Our target is the HTH domain-containing protein from Haliscomenobacter sp.: MKYQETLYRLNTLLDCLQQHKEVCIDELLASLQVPRTTLTRDIERLQSLGHEIEFCRKRRAYILIE
The starting binder is a nanobody, numbered here straight along its chain: QVQLVESGGGLVQAGGSLRLSCAASGATSTLLSMTWFRQAPGKEREFVAAVNLGGGSTTYLPSVKGRFTISRDNAKNTVYLQMSSLKPEDTAVYYCGGMARDPSNPGRLASYWGQGTQVTVSS

The predicted pose of the binder on its target:
């Protein structure tokens, strides 16, 4: 049950980054209703799977490079 | 599928107050959150405040917390930004953003933006 929710959230997050290339962390937190630590772990998991995701501190946004 | 229109911007003296509105139309039932951003000339776009449209939870940029309040009127599909104790550094174009799920593909999130409204705070 939690595993399936995590996979759904990861796929949603990856698709969003692929569509928009840059997404503000504050929008993601407001929309997904997860703690920041959960979002951070989600991003780390996507990075471990090979996705080049960086964080822009000035814009507070995740950026998908490739 | 969602349109966002900001209003309420203008010129105000430092210490003053202003209320911005963001009216949503179209497929508004798909909206999960609405967010205010701002961008001053020569600067990066900056998050200001967000509200979750389900549970109503809010978040704020630390420099505006206590001075700005985001609120909503679900009956009118409108989100407000009440700005108080305005400072010249609050001068910017304020944008309304919204994040929505695609009803035909619920695993997809889409981001929408308004055209912006100018806020100018004179010293």
């Amino acid at each position: 049950m939690k595993y399936q929710e995590t996979l759904y959230r990861l796929n949603t997050l990856l698709d969003c980054l692929q569509q928009h290339k840059e997404v503000c962390i504050d929008e993601l937190l407001a929309s997904l209703q997860v703690p920041r630590t959960t979002l951070t772990r989600d991003i780390e998991r996507l990075q471990s799977l090979g996705h080049e995701i960086e964080f822009c501190r000035k814009r507070r946004a995740y950026i998908l490079i490739e | 599928q969602v349109q966002l229109v900001e209003s309420g911007g203008g010129l105000v003296q430092a210490g003053g107050s202003l209320r911005l509105s963001c009216a949503a139309s179209g497929a508004t039932s798909t909206l999960l959150s609405m967010t205010w951003f701002r961008q001053a000339p020569g600067k990066e776009r900056e998050f200001v405040a967000a509200v979750n449209l389900g549970g109503g939870s809010t978040t704020y940029l630390p420099s505006v917390k206590g001075r700005f309040t985001i609120s909503r009127d679900n009956a009118k599909n409108t989100v407000y930004l009440q700005m108080s104790s305005l400072k010249p550094e609050d001068t910017a174009v304020y944008y309304c953003g919204g994040m929505a799920r695609d009803p035909s593909n619920p695993g997809r999130l889409a981001s929408y933006w308004g055209q912006g409204t100018q806020v100018t705070v004179s010293s």
Every structure and every binding outcome that follows is computed; nothing has been measured.

The first design is A50->K/R101->F. In the starting binder, our first reference, A50 in CDR2 lightly touches target A30, while R101 in CDR3 grazes target Y8, T12 and L32. With both replacements, computed binding goes down sharply, and the model finds no dependable placement for the binder. Bulk is a possible culprit at position 50, where a long charged chain replaces a tiny one, but the pair can't be separated. The reference stays.

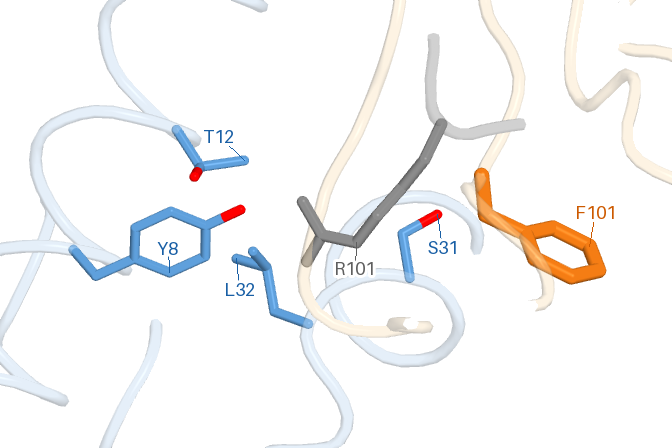
Close-up of R101->F near target Y8, T12, S31 and L32, with the old side chain gray, the new one orange and the target's residues blue. Here and below, any dashes link polar atoms that lie close in one sampled model; a bond that most other predictions lack is treated as absent in the text.

Next comes L32->F/S111->T. L32, in CDR1, rests against target S31. S111, late in CDR3, sits against target H20 and bonds to it through its own backbone. This design is predicted to bind far more weakly than the reference, again without a trustworthy pose. Both new side chains are larger than the old ones, so crowding is a fair guess, though neither can be blamed alone. We keep the reference.

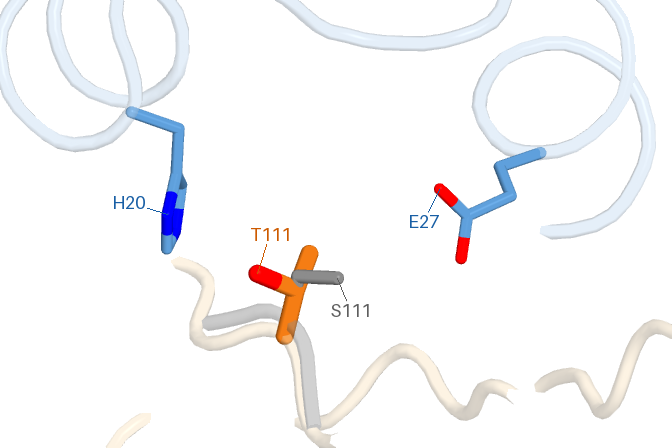
Close-up of S111->T laid onto the earlier design's pose, with target H20 and E27.

Now G107->H/R108->L, neighbors in CDR3. G107 uses its backbone to hydrogen-bond target Y8 and T12; R108 forms a salt bridge with target D15 and lies along Q19. The design is a poorer predicted binder than the reference, which stands. H107 keeps both backbone bonds, leans on Y8 and adds a hydrogen bond to D15. L108 still touches D15, but leucine carries no charge, and losing the salt bridge probably costs more than the histidine returns.

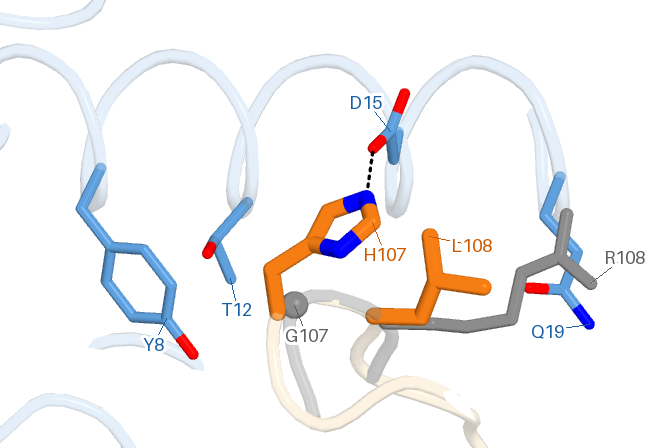
Close-up of G107->H/R108->L with target Y8, T12, D15 and Q19.

Consider S33->A/R101->Y. S33, in CDR1, nestles against target A30 and S31 and hydrogen-bonds S31. R101 makes the same light touches as before. Together the replacements are expected to reduce affinity greatly, and no reliable pose emerges. Alanine has no hydroxyl with which to replace serine's hydrogen bond, which may contribute, but R101 changed too. The reference is unchanged.

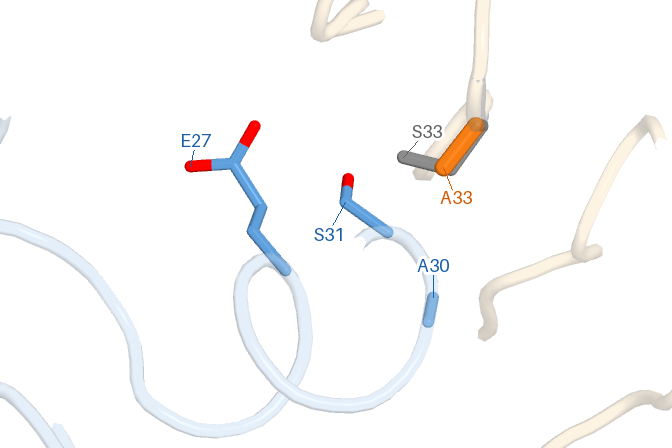
Close-up of S33->A laid onto the earlier design's pose, with target E27, A30 and S31.

What if position 33 changes alone? S33->Y puts a large aromatic ring where the small serine met A30 and S31. This, too, is expected to be a much weaker binder than the reference, with its placement left unresolved. Here the effect belongs to one replacement, and the likely reason is size: tyrosine needs far more room than serine. We stay with the reference.

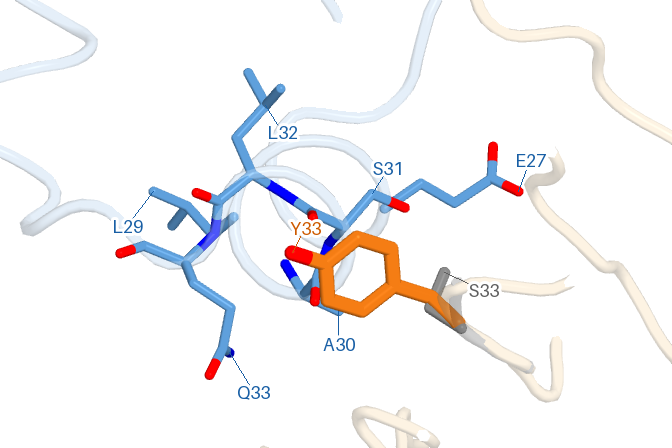
Close-up of S33->Y laid onto the earlier design's pose, with target E27, L29, A30, S31, L32 and Q33.

Back to CDR3 for G107->Y, also on its own. The glycine it replaces has no side chain and serves the interface through backbone hydrogen bonds to target Y8 and T12. Computed binding falls steeply, and the model can't settle on an interface. With no contacts to read, the cause remains open. The reference holds.

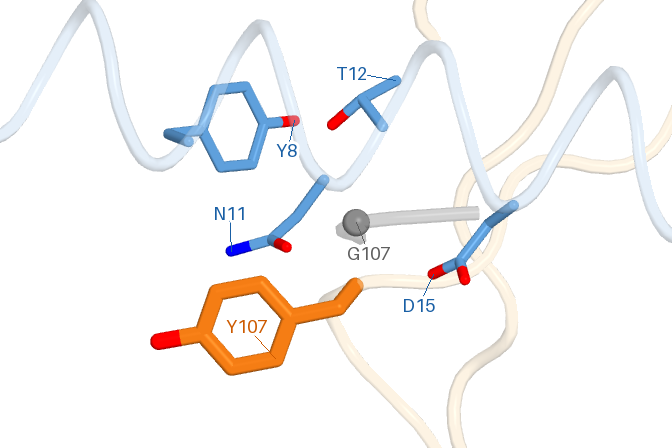
Close-up of G107->Y with target Y8, N11, T12 and D15.

The next design is G55->S/S111->K. G55, in CDR2, has no lasting contact with the target; S111 has its contact and backbone bond at H20. This design is a better predicted binder, and it becomes the new reference. S55 hydrogen-bonds target Q33. K111 stays against H20, reaches the backbone of E22 with a hydrogen bond and forms a salt bridge with E27. Nearby, L109 gains a backbone hydrogen bond to H20. The new pairing of opposite charges plausibly helps, but the two replacements share the credit.

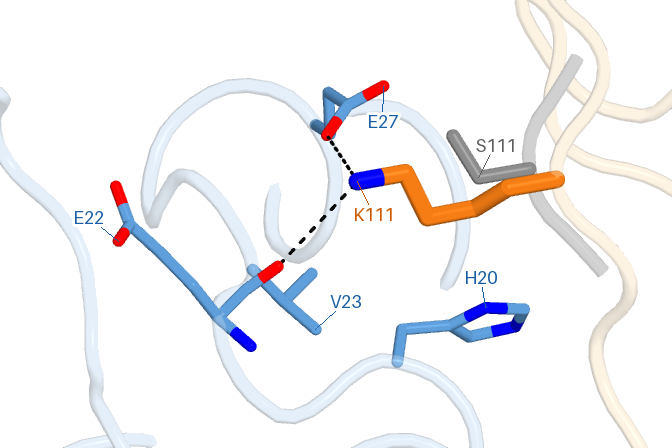
Close-up of S111->K with target H20, E22, V23 and E27.

On that reference we try G107->F/K111->R. G107 still offers its backbone to Y8 and T12, and K111 has the contacts just described. Computed binding stays about level, so the reference is kept. R111 reproduces all of the lysine's contacts, as its matching positive charge would suggest. F107 leans on Y8 and N11 and keeps the backbone bond to T12 but not the one to Y8. Elsewhere, M99 loses its contact with S31.

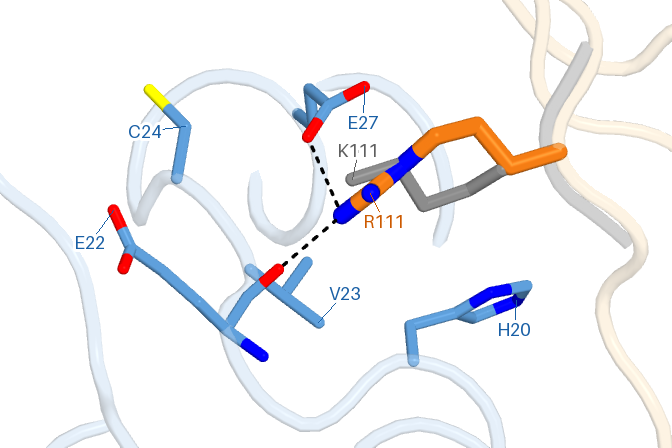
Close-up of K111->R with target H20, E22, V23, C24 and E27.

A100->G is a quiet-looking replacement in CDR3, since A100 has no lasting contact with the target. Yet the design is predicted to bind more tightly, and it becomes the reference. G100 touches nothing either; the changes lie elsewhere. Framework R45 now lies against target R59, an awkward meeting of like charges, and E46 meets K58. In exchange, S33 loses its contact with A30 and its hydrogen bond to S31, and F37 loses E27. Glycine is more flexible than alanine, so the loop may let the binder resettle, but that is only an inference.

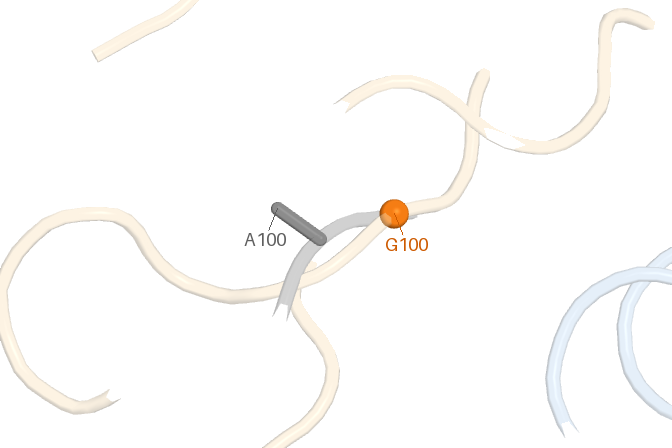
Close-up of A100->G, where no target residue is close enough to be drawn.

From this reference, S33->Y/L109->P. S33 now only brushes target D26, E27 and A30. L109 is busier, filling in against T12, C16 and S31 with a backbone hydrogen bond to H20. The design is predicted to bind far more weakly, and its pose can't be trusted. Proline stiffens the backbone and may disturb the loop there, while tyrosine again brings bulk; the two effects can't be told apart. The reference remains.

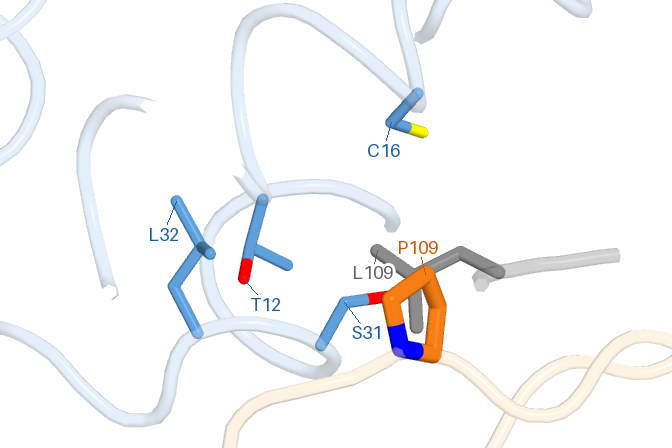
Close-up of L109->P with target T12, C16, S31 and L32.

Then M99->S/K111->Y, both in CDR3. M99 sits against target C16, V23 and E27; K111 contacts H20 and E27 and holds its salt bridge with E27. Computed binding goes down by a large margin, and no convincing interface forms. Serine is smaller and more polar than methionine, and tyrosine lacks the positive charge that pairs with E27, so either loss could matter. The reference carries on.

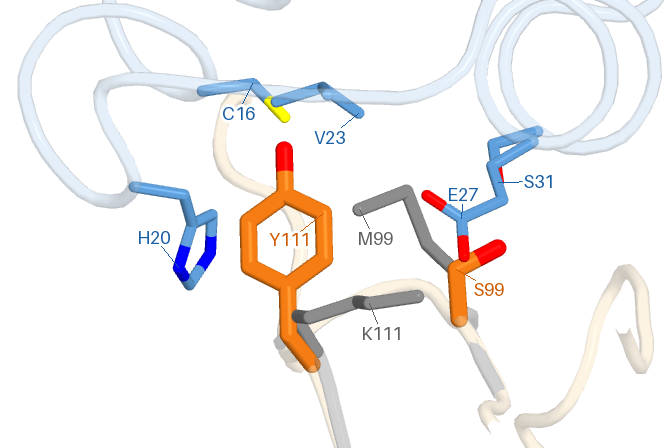
Close-up of M99->S/K111->Y laid onto the earlier design's pose, with target C16, H20, V23, E27 and S31.

R101->K isolates position 101. The arginine only skims target Y8, T12 and S31, and lysine keeps its positive charge. Even so, this is expected to be a much weaker binder than the reference, which we retain. K101 holds no lasting contact, and the binder shifts: S33 and F37 recover their contacts with A30, S31 and E27, while R45 and E46 lose theirs with R59 and K58. Positive charge alone evidently doesn't do arginine's job in the model.

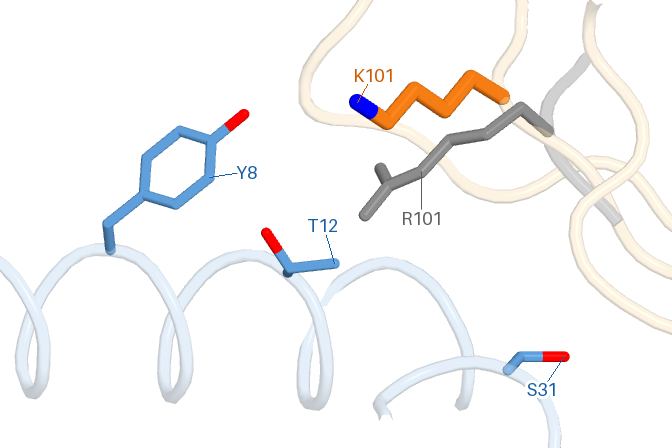
Close-up of R101->K with target Y8, T12 and S31.

Now S33->E/T59->A. S33 lies lightly near D26, E27 and A30, and T59, in CDR2, hydrogen-bonds and touches D26. The pair is expected to reduce affinity severely, without a dependable pose. Glutamate would bring negative charge toward two acidic target residues, and alanine cannot replace threonine's hydrogen bond; both are plausible costs, unseparated here. No change to the reference.

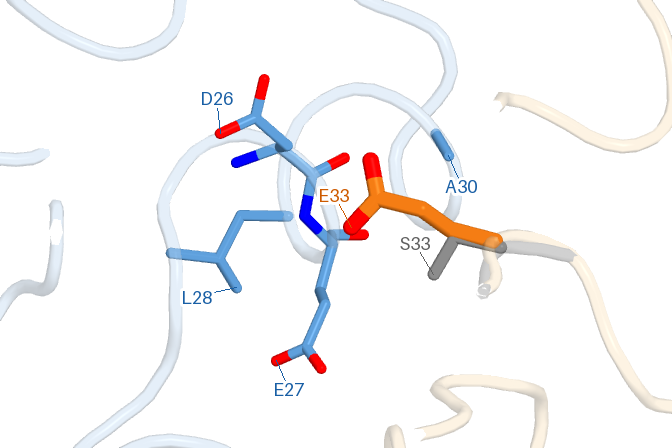
Close-up of S33->E laid onto the earlier design's pose, with target D26, E27, L28 and A30.

T35->N/A50->R follows. T35, in CDR1, rests on target E27, and A50 now sits against D26. This design is a far poorer predicted binder than the reference, and its placement is unclear. Arginine could in principle pair with D26, but it is much larger than alanine, and the lack of room may outweigh the attraction. The asparagine's share is unknown. The reference stays put.

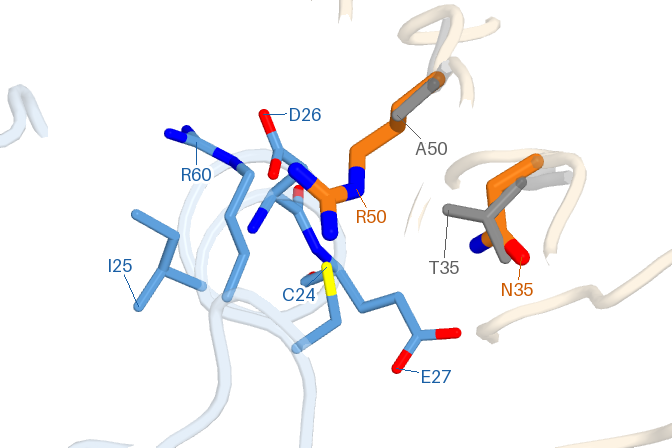
Close-up of T35->N/A50->R laid onto the earlier design's pose, with target C24, I25, D26, E27 and R60.

L32->I/G98->S is gentler chemistry. L32 rests on target S31, and G98, in CDR3, barely meets E27. Still, computed binding goes down, and the reference is kept. I32 keeps the S31 contact and S98 its faint one. What differs is the framework: R45 and E46 again give up R59 and K58, while S33 and F37 regain their earlier partners. Why these replacements trigger that shift, the contacts don't say.

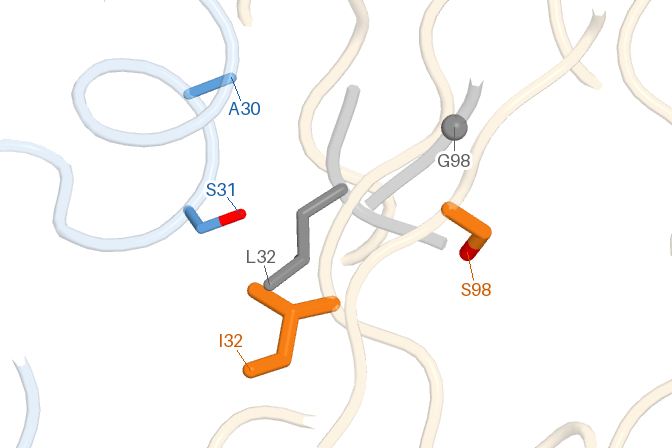
Close-up of L32->I/G98->S with target A30 and S31.

R101->Y returns to position 101 alone, where arginine skims Y8, T12 and S31. The design is predicted to bind more weakly than the reference. Y101 keeps only a faint touch on Y8. S33 regains A30 and S31, and R45 and E46 once more leave R59 and K58. Tyrosine lacks arginine's charge, which may matter, though so light a contact hardly explains the drop.

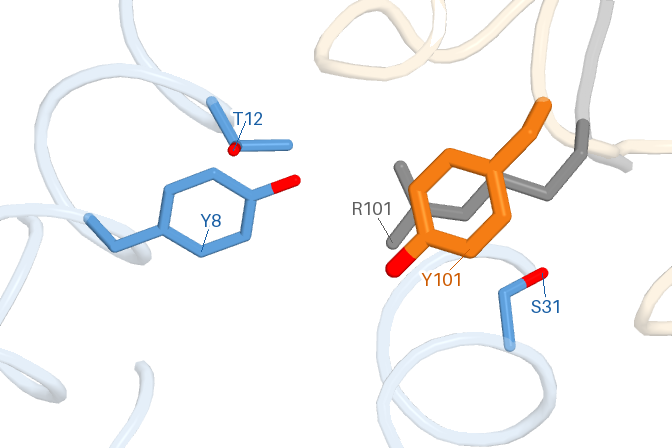
Close-up of R101->Y with target Y8, T12 and S31.

So the reference we end with is the overall best: the starting binder plus G55->S, S111->K and A100->G. It is predicted to bind far more tightly than the start: QVQLVESGGGLVQAGGSLRLSCAASGATSTLLSMTWFRQAPGKEREFVAAVNLGSGSTTYLPSVKGRFTISRDNAKNTVYLQMSSLKPEDTAVYYCGGMGRDPSNPGRLAKYWGQGTQVTVSS

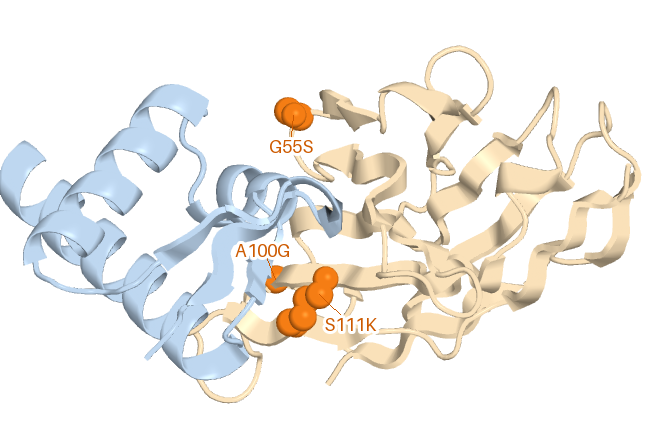
The whole final complex, target pale blue and binder pale orange, with the side chains that differ from the start as orange spheres.

What does this target want from a binder? At 111, the predictions favor a long positive side chain that reaches E27; lysine and arginine look interchangeable. R108 should probably stay, for its salt bridge with D15. L109 and M99 supply greasy contacts around C16, and their replacements failed only in pairs, so that advice is tentative. Keep arginine at 101: lysine and tyrosine each lose on their own, for reasons the contacts barely show. Keep 33 small, since tyrosine fails alone, and avoid long charged chains at 50, though those were tested only in company. Leave L32 and T59 in place, with the same caution. Position 107 is puzzling: tyrosine fails, yet phenylalanine is tolerated alongside K111->R. Glycine at 100 is favored despite touching nothing. Finally, watch the framework: E44 pairs with R59, R45 with E22, and F47 covers C24 and D26. None of these was varied, but designs that lost the R45 and E46 contacts with R59 and K58 were predicted to be weaker.